# Mutating a minibinder against a Microbulbifer TIGR02444 family protein

The target is a TIGR02444 family protein from Microbulbifer.

Target sequence: MTDSAPPSSSQENLLWQFSLDFYRHQGVEAFLLDCQDTKGADVCLLLWASYAAVCGHQLSEEGWRVADRGLAPRRRMIISVRHLRRLLGRFRPHTMRAYEMCKRYELNLERLQLAALWKICQEEWPGDRPALQLAGQQYGLLQKEQACWAGLIESFMASAENPDTL

Starting binder: DRSAHIERFAARLEANEGRMSPAGRARARRTLRLLERWDRRAKAGDSDPRAFRRLALRGDDAEDEEEEQ

This is the structural model for those sequences.
Amino acid sequence: MTDSAPPSSSQENLLWQFSLDFYRHQGVEAFLLDCQDTKGADVCLLLWASYAAVCGHQLSEEGWRVADRGLAPRRRMIISVRHLRRLLGRFRPHTMRAYEMCKRYELNLERLQLAALWKICQEEWPGDRPALQLAGQQYGLLQKEQACWAGLIESFMASAENPDTL
Amino acid sequence: DRSAHIERFAARLEANEGRMSPAGRARARRTLRLLERWDRRAKAGDSDPRAFRRLALRGDDAEDEEEEQ
Repeated sequence: MTDSAPPSSSQENLLWQFSLDFYRHQGVEAFLLDCQDTKGADVCLLLWASYAAVCGHQLSEEGWRVADRGLAPRRRMIISVRHLRRLLGRFRPHTMRAYEMCKRYELNLERLQLAALWKICQEEWPGDRPALQLAGQQYGLLQKEQACWAGLIESFMASAENPDTL
Repeated sequence: DRSAHIERFAARLEANEGRMSPAGRARARRTLRLLERWDRRAKAGDSDPRAFRRLALRGDDAEDEEEEQ
């Protein structure tokens, strides 16, 4: 049975391509994971808002709620898989194979979240608020945290002229 | 060749360049170059799953380190 499965990469998804580069930029990973850990933020939604800010696209509260609600079922799966992965991680190296399989499964679920958000990016959602301001409000980010986020985006954009960054 | 998303961005940039500050114009041009590079990379299938793996690993590794302390 040879299915014409999609390639191992997310080659049609500009949000995915952006996310690969942005996450590697100095300071971004630490910021996004801190938001996840301290505010319960969905990193995929944070990446989506970051992409919107890069493109100058505004978001609306309704658009945010629709996106967040659409991601919720798979988000619950991701959380469960993450708990299992962490449990398996406590017993490494005895559980290394299972741990790595869970990591791959969790990663694939997160990839699907970004694909769902990319589908929304293809639609012209009416927006009336800057993306980082809206997302920051939704997760209760402090003003200094929102300023840090904006600064990371601008330093990412400034570094884009360096071929080694892309 | 280009996605409709990039064509719309490019058209808006062309229409508005005369009214933009030099810094705003430079930023918009960088965005367009990035979008075109990402589009070419997407179409070529040149993606790095290791970068995506870090989206999950950082949080996992940080919590493991805290628990071990």

All structures and effects described here come from computation, not from experiment.

## Design 1: Lys43His

Lys43, on the binder's second helix, has no lasting contact with the target. Replacing it with histidine leaves predicted binding about the same. Histidine finds no partner either, which probably explains the indifference, and the starting binder remains the best design so far.

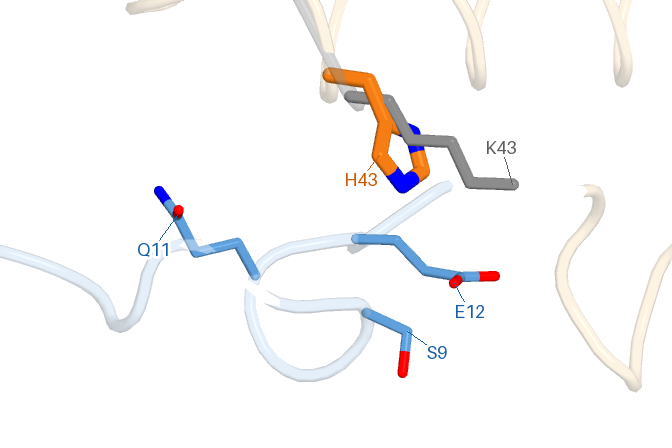
Lys43His, with the old side chain in gray, the new one in orange and target Ser9, Gln11 and Glu12 in blue. Here and below, any dashes link polar atoms that lie close in one sampled model; the text goes by what most predictions agree on, which may be fewer bonds.

## Design 2: His5Ser/Arg30Asp/Trp38Val/Gly45Gln

Binder His5 hydrogen-bonds to target Tyr51, and Arg30 lies against target Met157 while forming a salt bridge with Glu161. Binder Trp38 rests on target Gln17, Phe18 and Phe156 and hydrogen-bonds to Asp21, whereas Gly45, in a binder loop, has no steady partner.

The combination is predicted to bind far worse and is dropped. It cannot be placed reliably on the target, so its contacts are unknown. Losing the large indole and putting an acid near target Glu161 are plausible causes, but neither is tested alone.

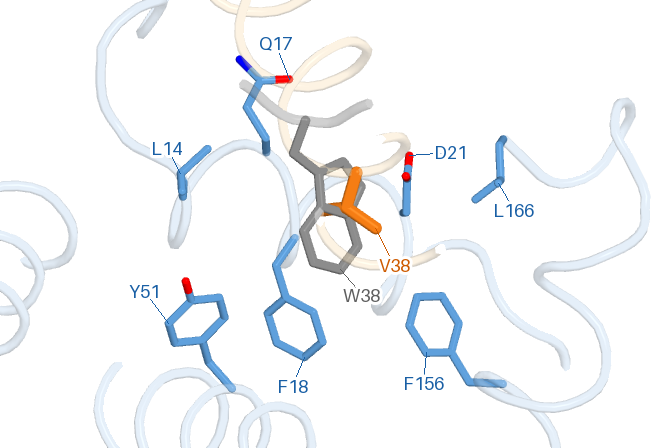
Trp38Val, laid onto the earlier pose, with target Gln17, Phe18, Asp21 and Phe156.

## Design 3: Leu55Val

In the binder's third helix, Leu55 touches target Tyr23 and Leu47, and its backbone hydrogen-bonds to that tyrosine. Valine brings no clear predicted gain or loss and is not kept. It preserves both interactions with Tyr23 and meets target Val43, while binder Phe52 takes over the contact with Leu47. The neighborhood seems able to accommodate a shorter hydrophobic side chain.

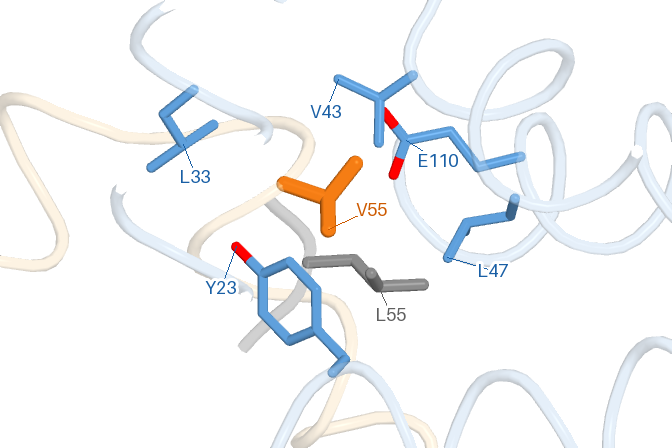
Leu55Val among target Tyr23, Val43 and Leu47.

## Design 4: Leu34Tyr/Arg41His/Ala42Val/Leu57Lys

Binder Leu34 sits against target Met157, Ala160 and Leu166. Further along the second helix, Arg41 hydrogen-bonds to target Gln17 and pairs with Asp21. Binder Ala42 also touches Gln17, and binder Leu57 leans on target Lys103.

The result is a large predicted loss, and none of these mutations is kept. No dependable binding geometry emerges. Tyrosine and valine may crowd the second helix's contact face, histidine may fall short of Asp21, and lysine may repel Lys103, but these effects cannot be separated.

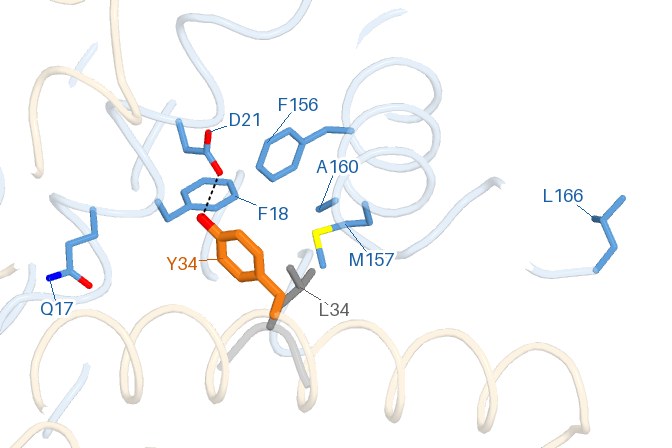
Leu34Tyr near target Phe156, Met157, Ala160 and Leu166.

## Design 5: Glu63Leu

Glu63, on the binder's fourth helix, forms a salt bridge with target Arg86 but also sits near the like-charged target Asp37. With leucine there, the design is expected to bind about as well, so glutamate stays. Leucine only grazes Arg86, and binder Ser47 gains a hydrogen bond to target Trp16. Removing an attraction and a repulsion together may roughly cancel out.

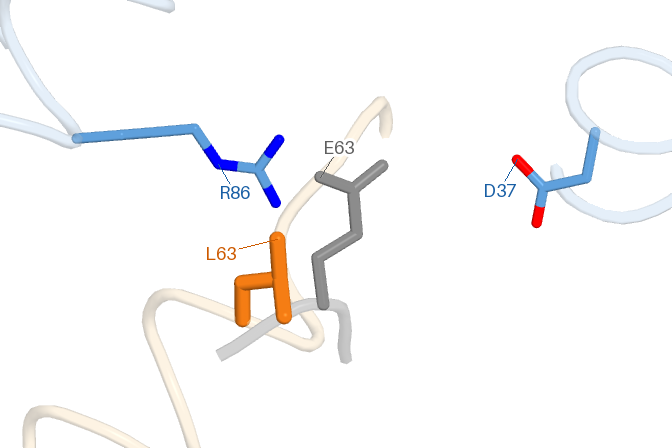
Glu63Leu with target Asp37 and Arg86.

## Design 6: Gly59Pro

Gly59, in the loop before the binder's fourth helix, just brushes target Leu33. Proline makes little difference to predicted binding and is not carried forward. It settles against target Val43 and the pose shifts: binder Leu57 replaces Leu55 against target Tyr23, binder Asp64 hydrogen-bonds to target Tyr99, and binder Arg58 approaches the positive target Arg85. The stiffer loop appears to trade contacts without a net benefit.

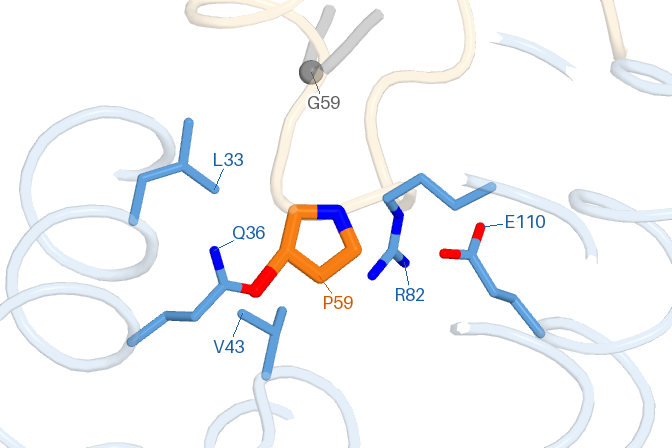
Gly59Pro, with the old binder laid onto the new pose, near target Leu33, Gln36 and Val43.

## Design 7: Ala51Val

Ala51, on the binder's third helix, touches target Leu20. The valine version is a comparable predicted binder, and the starting sequence is still the best design so far. Valine meets the same leucine and nothing new, suggesting room for extra bulk but little reward for it.

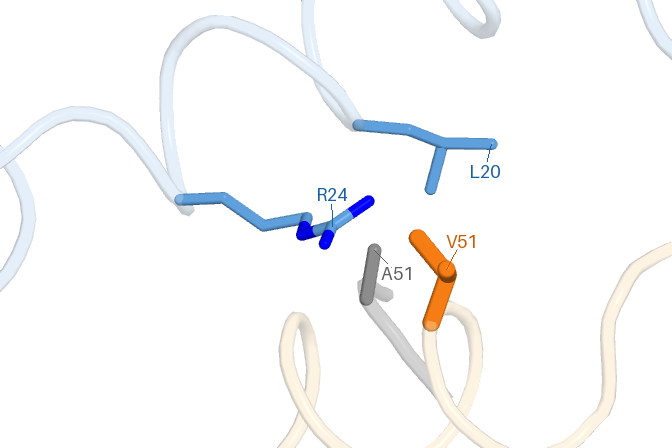
Ala51Val beside target Leu20 and Arg24.

## Design 8: Ile6Val

Ile6, on the binder's first helix, rests against target Leu14. Shortening it to valine gives a predicted gain, and this becomes the best design so far. Valine hardly reaches Leu14, while the distant binder Asp64 gains a hydrogen bond to target Tyr99. The local contacts do not explain the improvement, though a smaller side chain might let the binder seat differently.

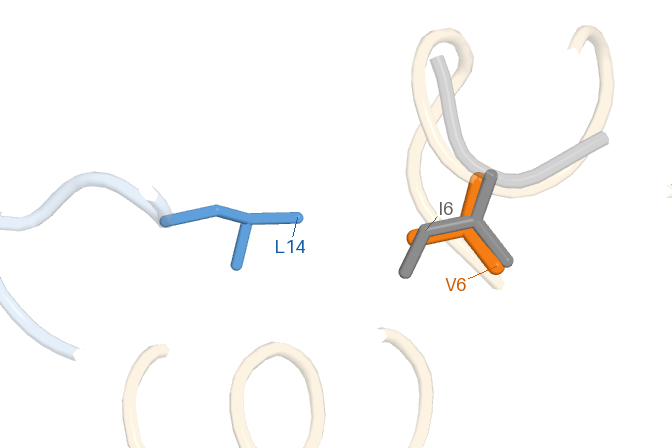
Ile6Val next to target Leu14.

## Design 9: Arg30Tyr/Arg33Lys/Leu34Phe/Leu35Phe

These mutations all fall on the second helix of the Ile6Val binder. Arg30 contacts target Met157 and Glu161, Arg33 skims target Glu161, Leu34 meets target Met157 and Ala160, and Leu35 lies on target Tyr51.

This design is expected to be a much weaker binder and is set aside. Its placement is too uncertain to read contacts from. Three new aromatic rings may be more than this closely fitted face can hold, although no single mutation can be blamed.

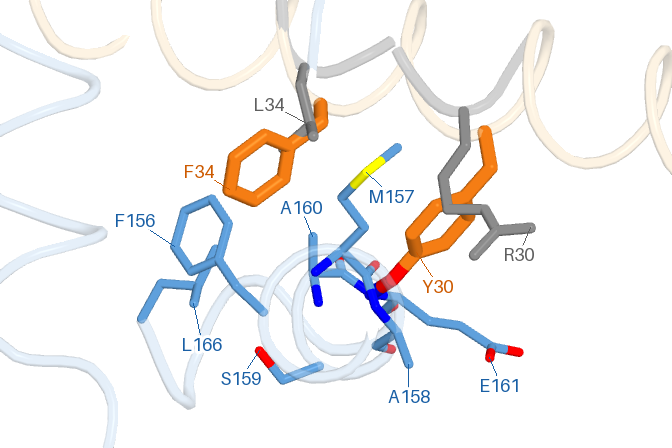
Arg30Tyr/Leu34Phe with target Phe156, Met157, Ala160 and Glu161.

## Design 10: Arg8Gln

In the best design so far, Arg8 on the first helix makes only glancing contact with target Gln122. Predicted binding is essentially unchanged with glutamine, which is not adopted. The new side chain has no persistent partner, and binder Arg58 picks up target Leu33. The light contact with Gln122 seems dispensable.

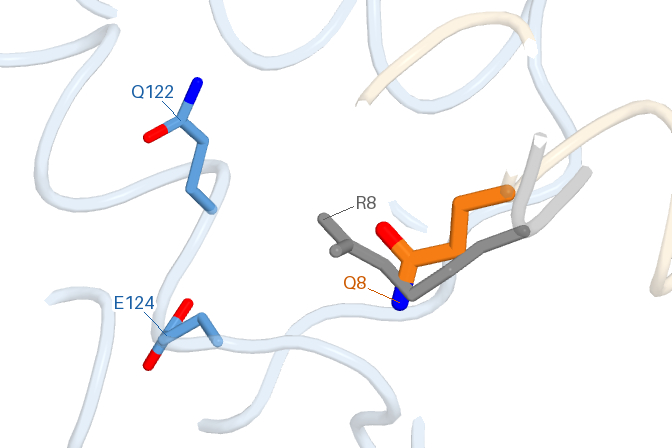
Arg8Gln near target Gln122 and Glu124.

## Design 11: Gly59His

In the Ile6Val binder, the backbone of Gly59 hydrogen-bonds to target Glu29. A histidine here is predicted to bind about equally well, so glycine stays. The ring lies against target Leu33, Gln36 and Arg82, and binder Asp48 gains a salt bridge with target Arg24. These additions may only offset the loss of glycine's hydrogen bond and backbone freedom.

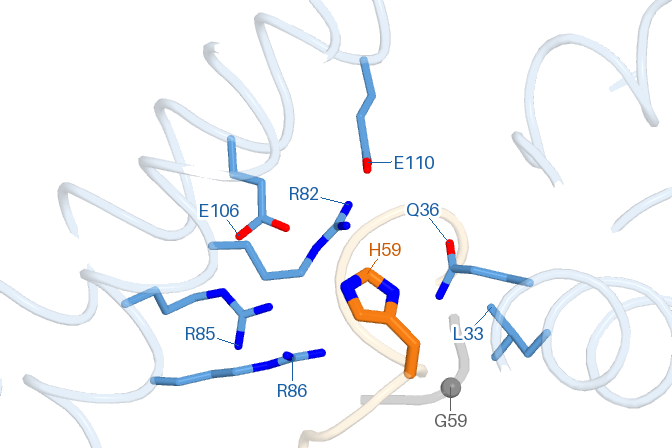
Gly59His, with the old binder laid onto the new pose, among target Leu33, Gln36 and Arg82.

## Design 12: Arg8Tyr

Binder Arg8, with its faint contact to target Gln122, now becomes tyrosine. This is a poorer predicted binder than the best design so far and is discarded. Tyrosine holds no steady contact, while binder Arg58 gains target Leu33 but comes near the like-charged Arg82. Glutamine is tolerated at position 8, so losing the charge is unlikely to be the whole cause, and the local contacts offer no other.

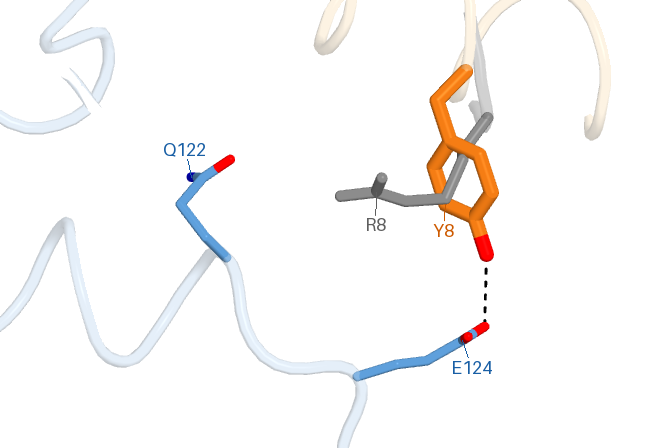
Arg8Tyr near target Gln122 and Glu124.

## Design 13: His5Met

His5, on the binder's first helix, touches target Leu14 and Trp118 and hydrogen-bonds to Tyr51. With methionine the design is predicted to bind better, making His5Met/Ile6Val the best design so far.

Methionine gives up the hydrogen bond and nestles among target Leu14, Tyr51, Trp118 and Cys121. A flexible, nonpolar side chain plausibly suits this largely hydrophobic pocket. Distant contacts also change, including a new salt bridge from binder Asp48 to target Arg24, so the pocket may not account for everything.

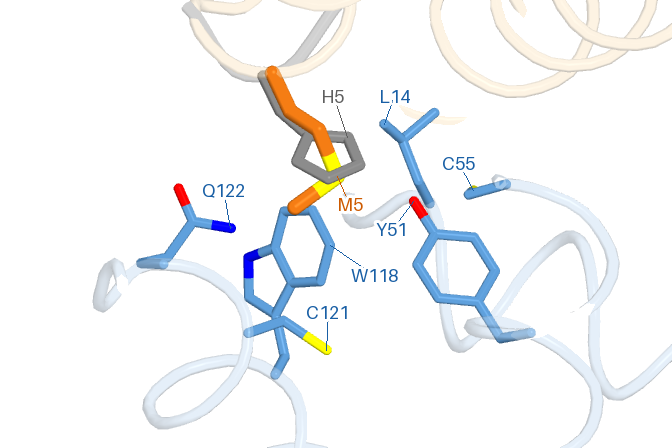
His5Met among target Leu14, Tyr51, Trp118 and Cys121.

## Design 14: Met5His/Ser47Val/Phe52Glu/Asp61Glu

Binder Met5 occupies the pocket just described, and the loop residue Ser47 touches target Gln11. On the binder's third helix, Phe52 lies against target Trp16, Leu20, Leu107, Glu110 and Arg111. Asp61, on its fourth helix, has no regular partner.

Together the mutations give a better predicted binder, and all four are carried forward with Ile6Val. The restored His5 hydrogen-bonds to target Tyr51 again, and Val47 lightly brushes target Trp16, Gln17 and Leu20. Binder Glu52 stays against target Trp16, Leu20 and Leu107 while hydrogen-bonding to Trp16 and forming a salt bridge with Arg111. Binder Glu61 hydrogen-bonds to target Tyr99 and pairs with Lys103.

Glutamate may suit position 52 because its methylenes retain some packing while its carboxylate finds polar partners. At position 61, the extra length probably brings the charge within reach. Since histidine alone does less well than methionine, the gain likely comes from among the other three mutations, but none is isolated.

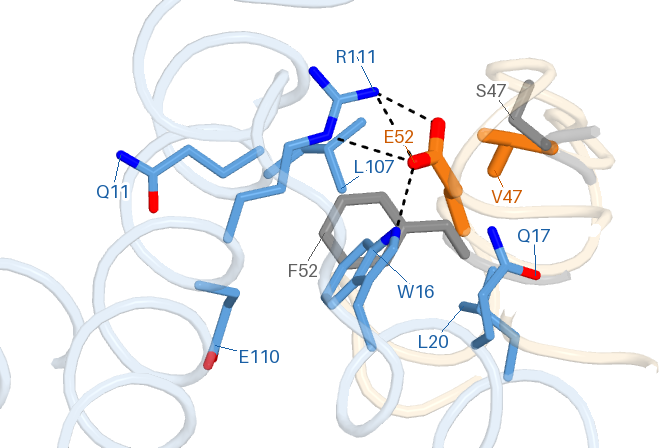
Ser47Val/Phe52Glu with target Trp16, Gln17, Leu20, Leu107 and Arg111.

## Design 15: Arg58Asn

In the best design so far, the loop residue Arg58 runs along target Leu33, Val43 and Arg82 and forms a salt bridge with Glu110, despite Arg82's nearby positive charge. Asparagine causes a large predicted loss and is rejected. It makes only marginal contact with target Tyr23 and Leu33, and binder Asp48 loses its salt bridge with target Arg24. A short, neutral side chain apparently cannot supply either arginine's extended packing or its charge pairing.

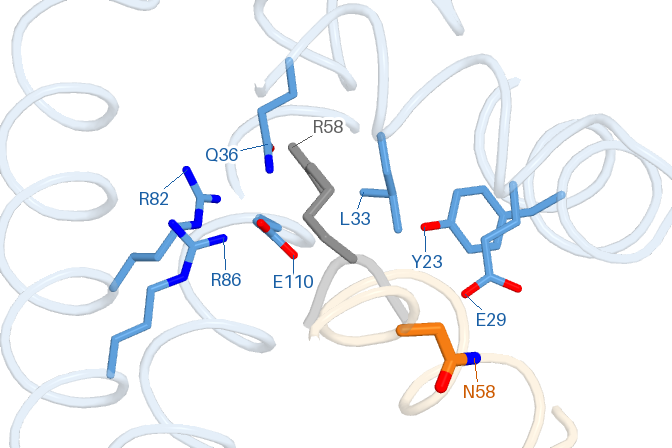
Arg58Asn with target Tyr23, Leu33, Arg82 and Glu110.

## Design 16: Asp60Lys

Asp60, at the start of the binder's fourth helix, forms salt bridges with target Arg85 and Arg86. The lysine variant is predicted to bind worse, so aspartate is retained. Lysine makes no lasting contact, as would be expected for a positive side chain facing arginines. The lost charge pairing is the likely cost.

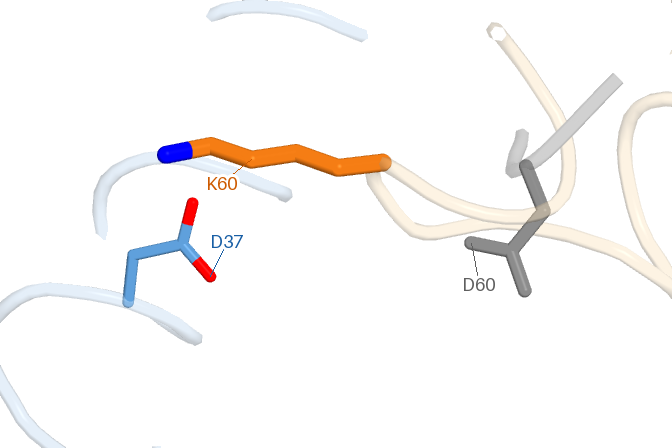
Asp60Lys, with the old binder laid onto the new pose, near target Asp37.

## Design 17: Leu57Asn

Leu57, at the end of the binder's third helix, lies against target Arg85, Lys103 and Glu106, and its backbone hydrogen-bonds to Arg85. With asparagine, the design is expected to be a weaker binder and is not kept. The new residue scarcely reaches Arg85 and Lys103, and binder Glu52 loses its hydrogen bond to target Trp16. Charged target residues still have hydrocarbon stems, which leucine probably covers better than a small amide does.

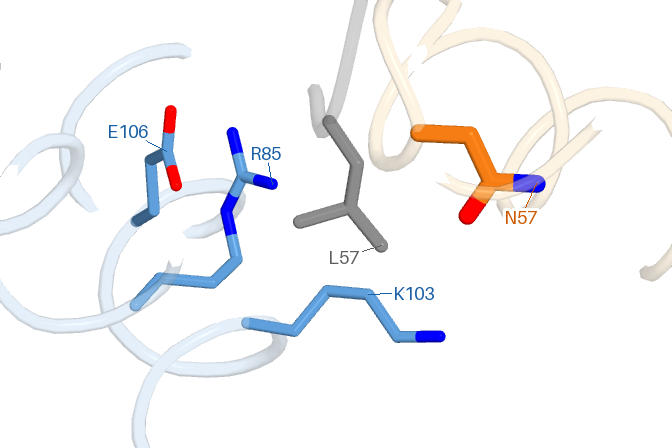
Leu57Asn among target Arg85, Lys103 and Glu106.

## Design 18: Arg30Lys/Leu34Val/Arg54Lys/Asp60Asn

Binder Arg30 contacts target Met157 and Glu161, and binder Leu34 touches target Ala160. Binder Arg54 lies on target Tyr23 and pairs with Glu29, while binder Asp60 pairs with target Arg85 and Arg86.

These conservative mutations add up to a predicted loss and are dropped. Lys30 and Lys54 form salt bridges with target Glu161 and Glu29 respectively, and Val34 meets target Met157 and Ala160. Asn60, however, has no steady partner, and binder Arg27 loses its hydrogen bonds to the backbone of target Ala53 and Val54. Neutralizing position 60 is a reasonable suspect given Asp60Lys, though the other mutations may contribute.

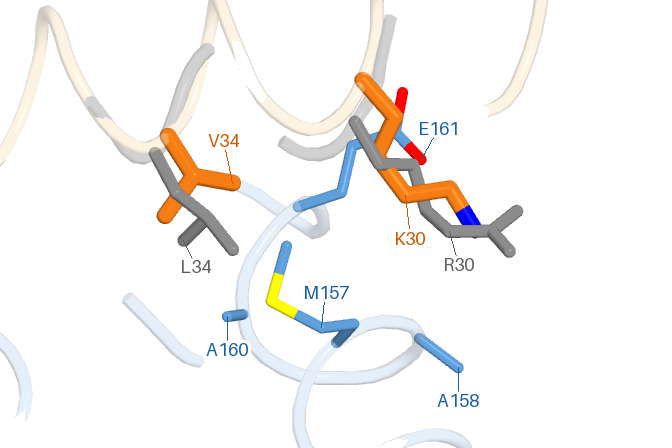
Arg30Lys/Leu34Val with target Met157, Ala160 and Glu161.

## Ile6Val/Ser47Val/Phe52Glu/Asp61Glu and what the target favors

The best design overall is design 14, which is predicted to bind far better than the starting binder and has a confidently modelled interface.

Its sequence: DRSAHVERFAARLEANEGRMSPAGRARARRTLRLLERWDRRAKAGDVDPRAERRLALRGDEAEDEEEEQ

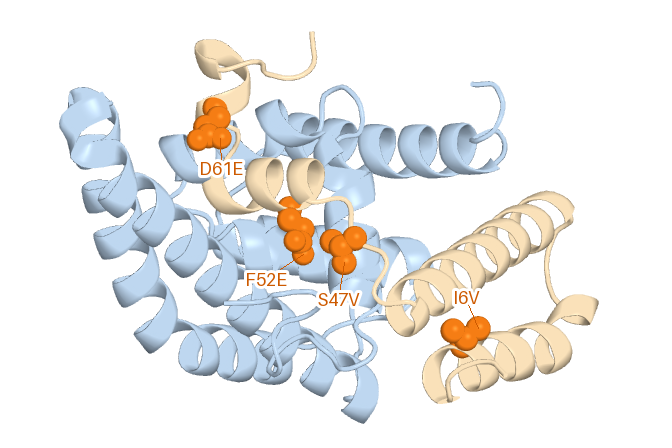
The whole final complex, with the target in pale blue, the binder in pale orange and the side chains that differ from the start as orange spheres.

On the binder's first helix, the predictions favor valine over isoleucine at position 6. At position 5, facing target Tyr51 and Trp118, methionine beats histidine in the direct comparison, although it is untested alongside Val47, Glu52 and Glu61. The second helix provides a hydrophobic face of Leu34, Leu35 and Trp38, flanked by Arg27, Arg30 and Arg41 near target Glu154, Glu161 and Asp21. Designs that substantially remodel this face bring large predicted losses, though the evidence comes only from grouped mutations.

The clearest single-position preferences are a hydrophobic leucine at binder position 57, a long, positive arginine at 58 that reaches target Glu110, and an acid at 60 facing target Arg85 and Arg86. The predictions also favor, as a set, Val47 with glutamates at 52 and 61, which pair with target Arg111 and Lys103. Binder positions 43, 51, 55, 59 and 63 tolerate the replacements tried without a predicted gain. The changes to avoid, on these predictions, are short polar residues at 57 or 58, loss of the negative charge at 60, tyrosine at 8, and several new aromatic rings at once on the second helix.